A binder at this site must reconcile two kinds of chemistry. The surface mixes acidic and basic side chains, which want water or a countercharge, with prolines and other nonpolar groups, and much of it lies in loops. The target is an ABC transporter substrate-binding protein from Lysobacter, possibly a single domain of it.

Target sequence: MPAAPFPAWLLRCLATLALAGLCACNAYPRDPEQTLARVQGGVLHAGVVHDPPFVVLAPGQAPSGPEVRLVEAFAARHDARVDWQVGTHDRLMQRLEDFGLDLVVGGTAPDSPWKKRVALSEPFRDLDESGTPVMRVLALPPGENAWQLDVEAYLRSDAARAHLASDAR

Starting minibinder, 73 residues: QSLRERIRRLIEAIENSIRAGGAQFRYRYRRRLRENGGRVSEEEIIELLIEAIEDAINSIIFKIILFIEKLLQ

Computed backbone of the complex, before any changes:
Amino acid sequence: MPAAPFPAWLLRCLATLALAGLCACNAYPRDPEQTLARVQGGVLHAGVVHDPPFVVLAPGQAPSGPEVRLVEAFAARHDARVDWQVGTHDRLMQRLEDFGLDLVVGGTAPDSPWKKRVALSEPFRDLDESGTPVMRVLALPPGENAWQLDVEAYLRSDAARAHLASDAR
Amino acid sequence: QSLRERIRRLIEAIENSIRAGGAQFRYRYRRRLRENGGRVSEEEIIELLIEAIEDAINSIIFKIILFIEKLLQ
Repeated sequence: MPAAPFPAWLLRCLATLALAGLCACNAYPRDPEQTLARVQGGVLHAGVVHDPPFVVLAPGQAPSGPEVRLVEAFAARHDARVDWQVGTHDRLMQRLEDFGLDLVVGGTAPDSPWKKRVALSEPFRDLDESGTPVMRVLALPPGENAWQLDVEAYLRSDAARAHLASDAR
Repeated sequence: QSLRERIRRLIEAIENSIRAGGAQFRYRYRRRLRENGGRVSEEEIIELLIEAIEDAINSIIFKIILFIEKLLQ
């Protein structure tokens, strides 16, 4: 007669509880700088680079363009206002890496070498001046994984696509 | 997408998690320097290193879980 010091169902229950405990503790990303939580009801610090027709900067004027409106609508979903910060692309990337910005819009190619130092969003479709589809990214702080997931979920949404449609430009 | 391409993207994501841990350490170290008037003790450095390693490990585990979930779909 085989010895069974523990019932098999008890071992399965214990293993299931242990796995559930590990998954619950580590299944959701922890953002080291808590960007998602901080932006909720607060301020989204956004870097912006002149990149027509997607992002348009003019002296004495607020940033404009479909990707600016995209970021403003995203911030509104979090009850946040956008603090726009203009700068050179390299300076804005350094500020992302230093956690001084929450995202940068404009000026970043999907194959940018900065992908080694900052996070790039999954690509989204926009339209160039000819109406031809082009793949775009947002630049994000490194390692703020819950923030990146939330941004990417928005980029996939119908609301985000509406801001990038040809008739909304 | 081929399995090879999915594995390549996972490896890149893991590398990025490690780099992000480095960025977290550098940011917190510079912040601690500013707060402490230009000094960071050995004990504080060890604390910041442990935090950065924990952040990188958490990020790596998260990306592996996402990879597995996509494989099981």

The binder meets the target with two helices. The first faces the target's Glu33, Glu97, Asp98, Phe99, Lys116 and Pro142, and the second lies against its Pro29, Asn145 and Leu149. Each round mutates the best design so far, called the parent. All structures and effects on binding here are computed, not measured.

Round 1 makes Y27R in the first helix, where the binder's Tyr27 rests against the target's Glu33, Asp98 and Phe99. When the mutation is modeled, the complex is strongly destabilized. No reliable binding arrangement emerges, so there are no new contacts to inspect. Arginine might seem suited to the acidic neighbors, but the flat ring probably supplies packing that a flexible, charged chain cannot.

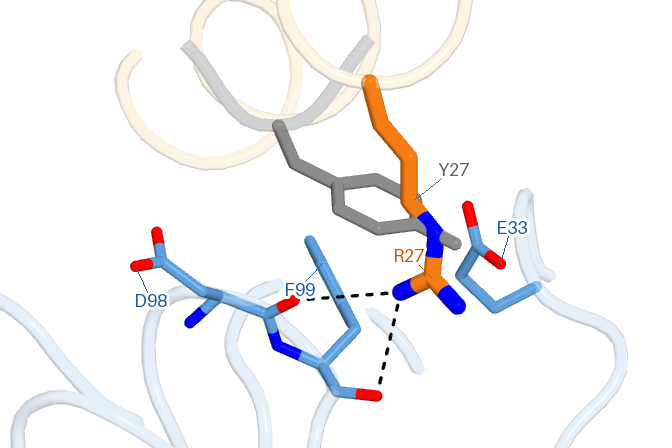
Y27R near the target's Glu33, Asp98 and Phe99, with the old side chain gray, the new one orange and target residues blue. Each close-up shows one of several predicted models, with close polar atoms joined by dashes; a bond that most other predictions lack is treated as absent in the text.

Round 2 tries S59P in the second helix, where the binder's Ser59 hydrogen-bonds to the target's Asn145. The variant's predicted binding falls far below the parent's, and its placement is uncertain. Proline has neither a hydroxyl nor a backbone NH, so it likely removes the bond and strains the helix.

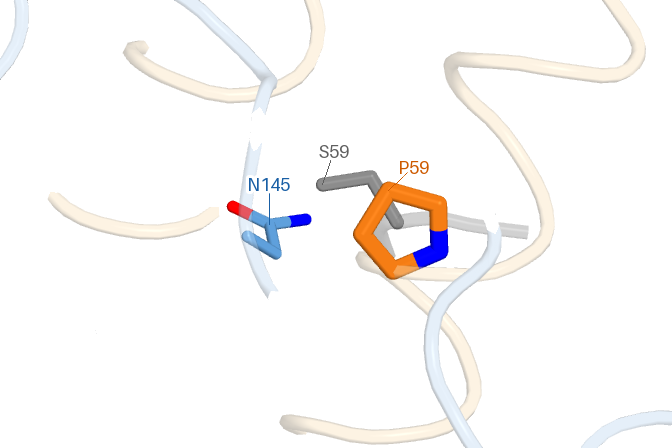
S59P laid onto the earlier design's pose, beside the target's Asn145.

Round 3 introduces A20S at a first-helix alanine that touches the target's Pro142. Modeling suggests that the binder loses much of its affinity, again with no dependable pose. A hydroxyl may be costly to bury against a proline ring, though no contacts are available to confirm this.

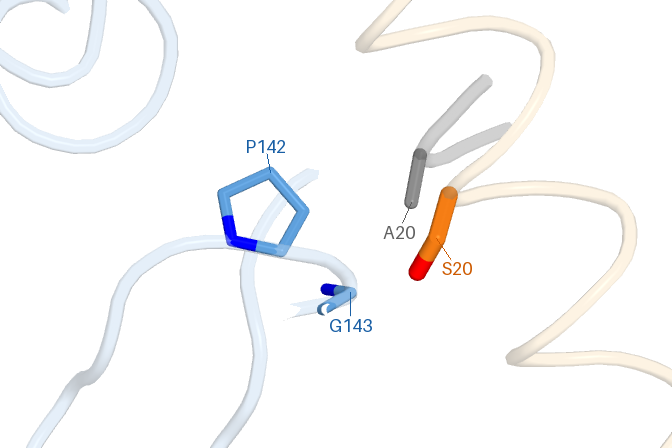
A20S beside the target's Pro142 and Gly143.

Round 4 makes N58D in the second helix, where the binder's Asn58 only grazes the target's Asn26, Tyr28, Pro29 and Arg30. The modeled complex is stabilized. Asp58 forms a salt bridge with the target's Arg30, so the gain probably comes from adding a complementary charge with little change in shape. This variant becomes the parent.

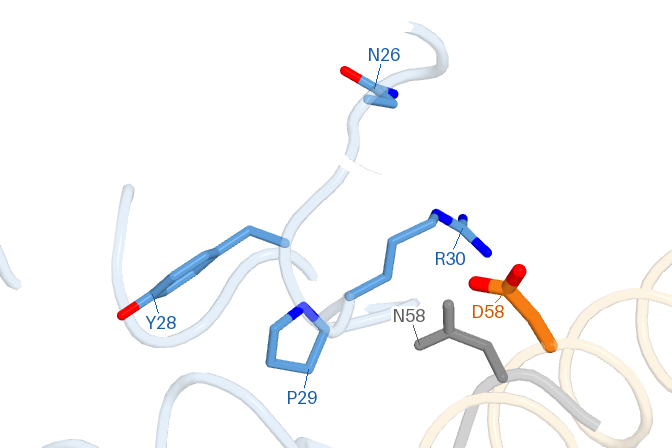
N58D near the target's Asn26, Tyr28, Pro29 and Arg30.

Round 5 tests N16F at a first-helix asparagine that just brushes the target's Lys115 and Lys116. The variant outperforms the parent in predicted binding. Phe16 settles against the target's Lys116, Arg117, Val118, Ala119 and Pro142. Lysine and arginine have hydrocarbon stems, so this patch is less polar than it sounds, and the ring likely buries surface that asparagine leaves unused. N16F joins N58D in the parent.

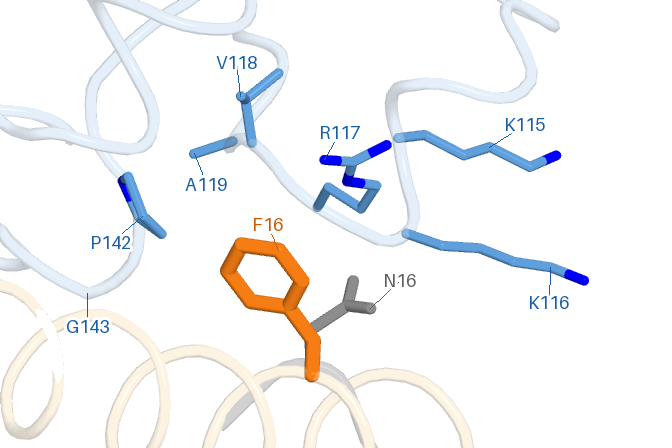
N16F beside the target's Lys115 through Ala119, Pro142 and Gly143.

Round 6 makes F62Y in the second helix, where the binder's Phe62 contacts the target's Pro29, Asn145 and Leu149. Modeling suggests that the binder retains about the same affinity. Tyr62 keeps Pro29 and Asn145 but lets go of Leu149, and its hydroxyl forms no bond to the target. Either ring appears adequate, and the parent stays as it is.

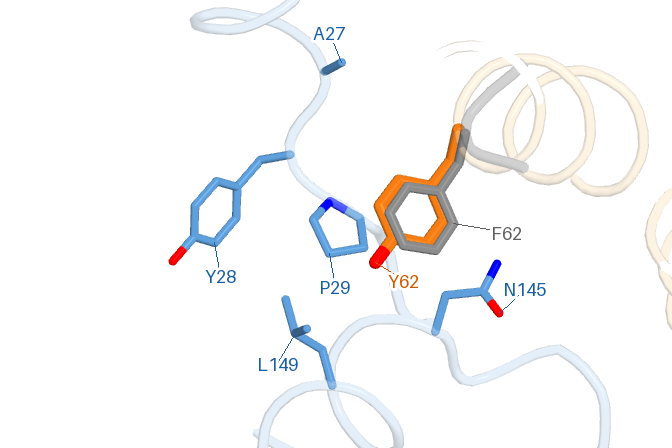
F62Y among the target's Ala27, Tyr28, Pro29, Asn145 and Leu149.

Round 7 applies S59P to the current parent, again replacing the serine bonded to the target's Asn145. The modeled complex is greatly destabilized. Pro59 hardly reaches the target's Tyr28 and Asn145. Although the binder's Ala23 gains contact with the target's Phe99, its Phe62 loses Pro29, Asn145 and Leu149, which suggests that proline disturbs this whole stretch of helix.

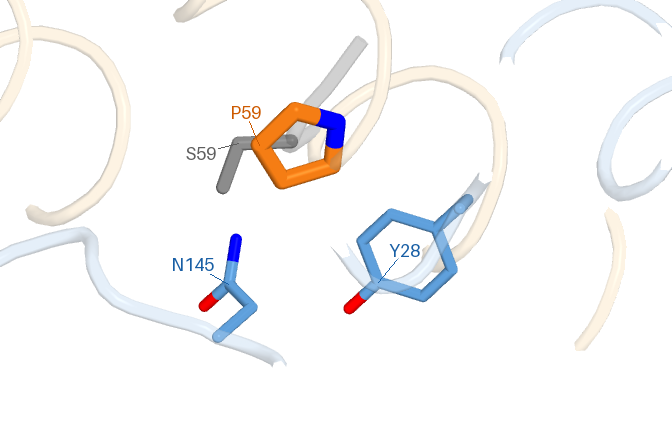
S59P near the target's Tyr28 and Asn145.

Round 8 tries R19Y in the first helix, where the binder's Arg19 now makes only glancing contact with the target's Lys116. Predicted binding parallels the parent's. Tyr19 lies against the target's Glu97 and Arg117 and hydrogen-bonds to Glu97. These added contacts bring no evident benefit, for reasons the structure leaves unclear, and Arg19 stays.

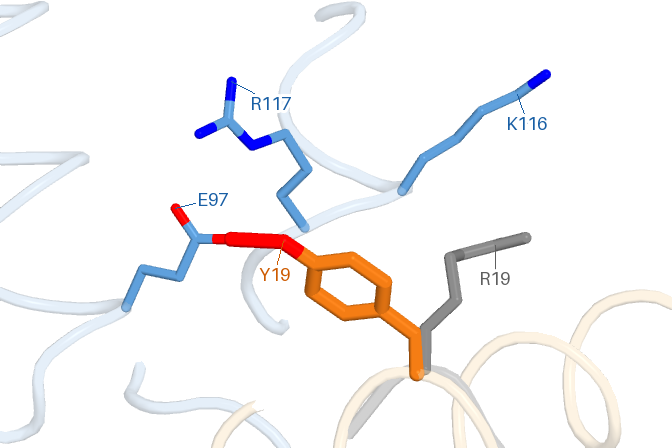
R19Y near the target's Glu97, Lys116 and Arg117.

Round 9 pairs R31Y with D55H. The binder's Arg31, in the first helix, forms a salt bridge with the target's Glu33, while Asp55, in the second, pairs with the target's Arg30 and touches Pro32. Modeling suggests a large loss of affinity. Tyr31 finds no stable partner, His55 keeps Pro32 and bonds to the backbone of the target's Gly143, and the binder's Gln24 slips off the target's Phe99. Losing the salt bridges is a plausible cause, but neither mutation can be blamed alone.

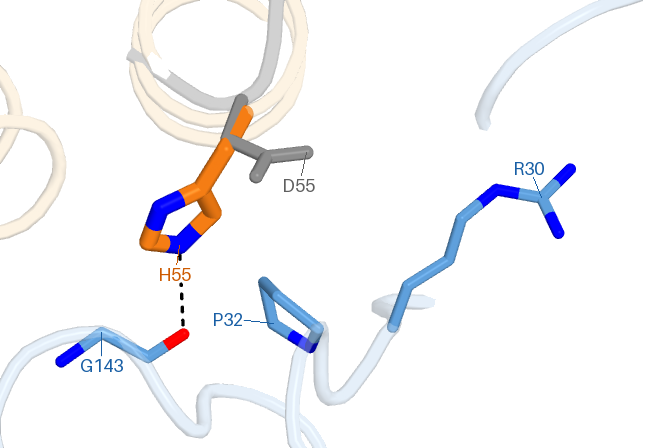
D55H near the target's Arg30, Pro32 and Gly143.

Round 10 combines A23P with D58E. The binder's Ala23, in the first helix, lightly touches the target's Glu97, Phe99 and Pro142, and Asp58 pairs with the target's Arg30. The modeled complex is much less stable. Pro23 presses against Glu97 and Pro142 and Glu58 preserves the salt bridge, but the binder's Phe16 loses the target's Arg117. Proline may distort the helix, although the longer acid could also contribute.

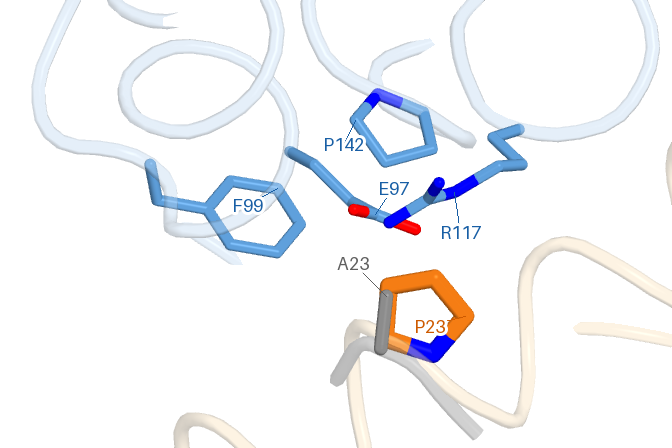
A23P near the target's Glu97, Phe99, Arg117 and Pro142.

Round 11 makes Q24Y together with F62Y. The binder's Gln24, in the first helix, rests on the target's Pro32 and Phe99, and Phe62 on Pro29, Asn145 and Leu149. The variant is predicted to bind better than the parent. Tyr24 keeps the glutamine's partners, adds the target's Glu33, Gly143 and Glu144, and hydrogen-bonds to the backbone from Pro142 through Glu144 and to the Glu144 side chain. Tyr62 again releases Leu149. Elsewhere, the binder's Ala23 gains the target's Phe99, while its Arg28 loses a bond to the backbone of Pro32.

Because F62Y alone is neutral on the same parent, Q24Y probably supplies the gain, its ring filling space while its hydroxyl engages the loop. Both mutations are carried forward.

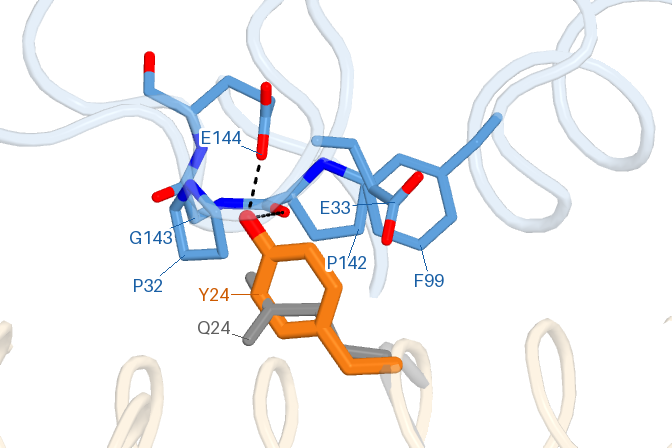
Q24Y among the target's Pro32, Glu33, Phe99, Pro142, Gly143 and Glu144.

Round 12 couples R30E with K63R. The binder's own Arg30, in the first helix, forms a salt bridge with the target's Asp98, and its Lys63, in the second, skims Asn145. Modeling suggests that affinity drops sharply. Arg63 hydrogen-bonds to Asn145 and the binder's Tyr62 reaches the target's Leu149, but Glu30 now sits close to Asp98. Turning attraction into repulsion is the likelier cause, though the mutations are not tested separately.

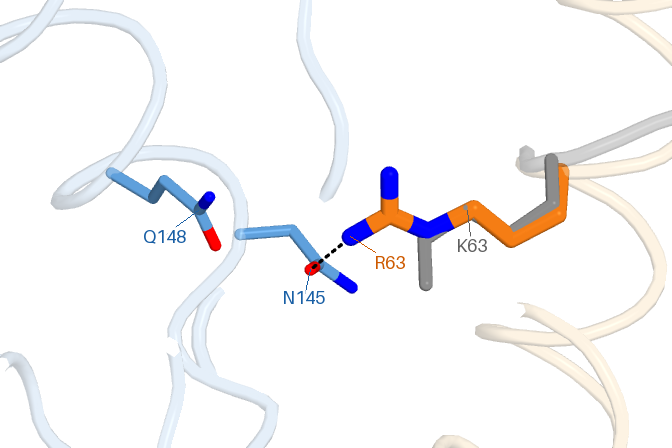
K63R near the target's Asn145 and Gln148.

Round 13 tries F16W, replacing the binder's ring that spans the target's Lys116 through Ala119 and Pro142. The modeled complex is severely destabilized. Trp16 bonds to the backbone of the target's Lys115 and reaches Gly143, but loses Arg117. The larger ring may be unable to sit as phenylalanine does.

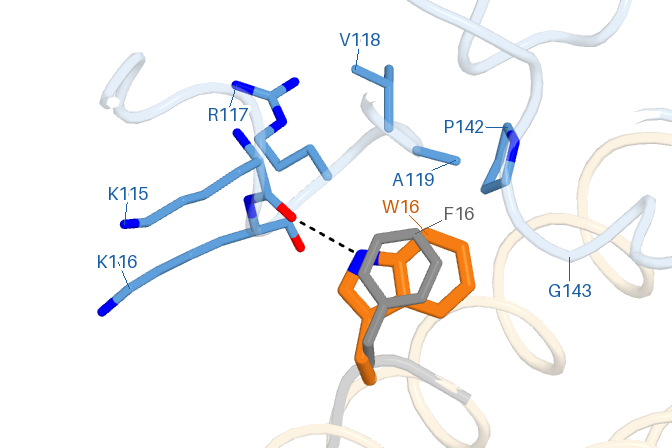
F16W beside the target's Lys115 through Ala119, Pro142 and Gly143.

Round 14 makes A20L at the binder's alanine facing the target's Pro142. In predicted binding, the variant trails the parent by a wide margin. Leu20 touches Pro142 and Gly143, but its neighbors lose ground: Phe16 leaves the target's Ala119, Arg19 leaves Lys116, and Tyr24 no longer lies against Gly143. Leucine probably props the surfaces apart. Taken with A20S, this suggests a spot suited to something both small and nonpolar.

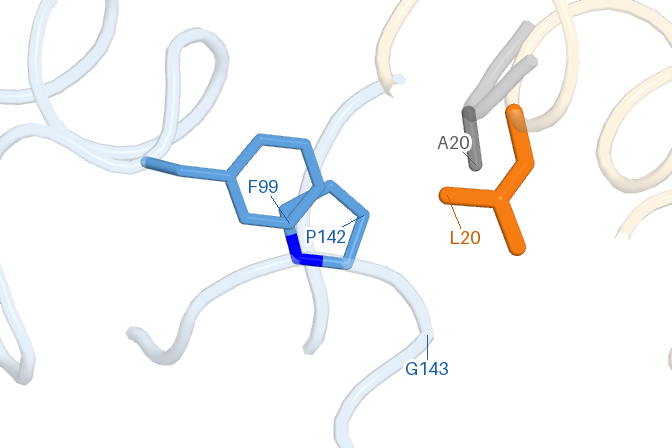
A20L near the target's Phe99, Pro142 and Gly143.

Round 15 tests F16Y, adding a hydroxyl to the binder's ring that contacts the target's Lys116 through Ala119 and Pro142. Modeling suggests that much of the affinity is lost. Tyr16 hydrogen-bonds to the backbone of the target's Gly143 but gives up Lys116 and Arg117. As with tryptophan, a new hydrogen bond accompanies lost packing, so the patch seems to prefer a plain phenyl ring.

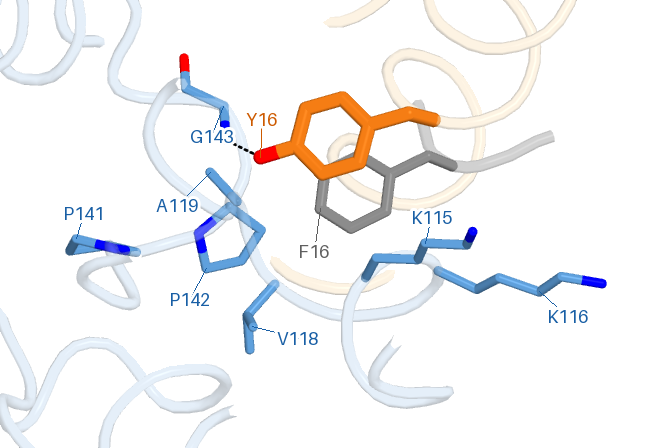
F16Y near the target's Lys115, Lys116, Val118, Ala119 and Pro141 through Gly143.

Round 16 introduces K63P at the second-helix lysine that only brushes the target's Asn145. The modeled complex is far less stable. Pro63 makes no lasting contact, and the binder's Ser59 and Tyr62 both lose Asn145. The lysine itself touches so little that the damage probably comes through the helix backbone.

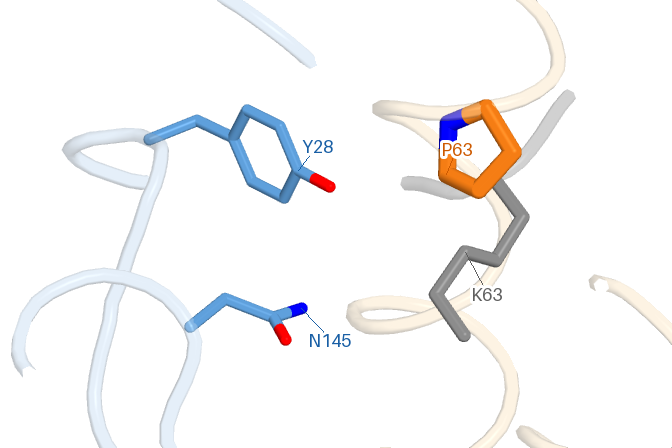
K63P near the target's Tyr28 and Asn145.

The best design overall comes from round 11 and carries N16F, Q24Y, N58D and F62Y. Its interface is modeled with confidence, and it is predicted to bind far better than the starting design.

Final sequence: QSLRERIRRLIEAIEFSIRAGGAYFRYRYRRRLRENGGRVSEEEIIELLIEAIEDAIDSIIYKIILFIEKLLQ

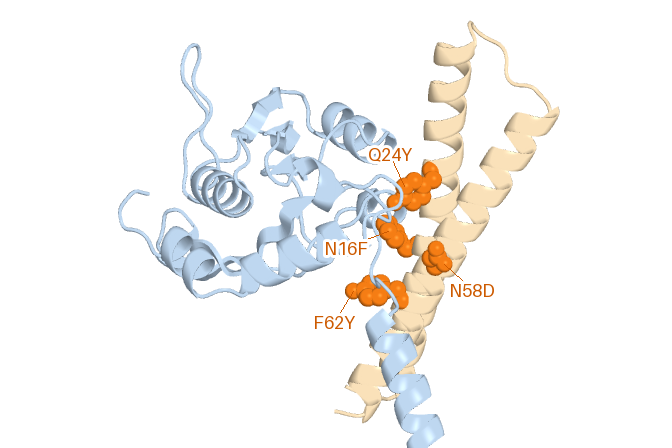
The final complex, with the target pale blue, the binder pale orange and side chains that differ from the start as orange spheres.

The predictions favor a binder whose first helix carries phenylalanine at position 16 against the target's Lys116 through Ala119, alanine at 20 against Pro142, tyrosine at 24 bonded to the loop from Pro142 to Glu144, and tyrosine at 27 over Glu33 and Phe99. Around these, the binder's arginines at 26, 28, 30 and 31 meet the target's Glu97, Glu33 and Asp98, although none is tested alone. On the second helix, the models favor Asp58 opposite the target's Arg30, with Asp55 beside Pro32, Ser59 bonded to Asn145, and either phenylalanine or tyrosine at 62 against Pro29. Position 19 accepts arginine or tyrosine.

The predictions argue against proline in either contact helix, added bulk or polarity at 16 and 20, arginine at 27, and probably an acid facing the target's Asp98. They also caution against accepting a new hydrogen bond at the expense of existing packing or salt bridges.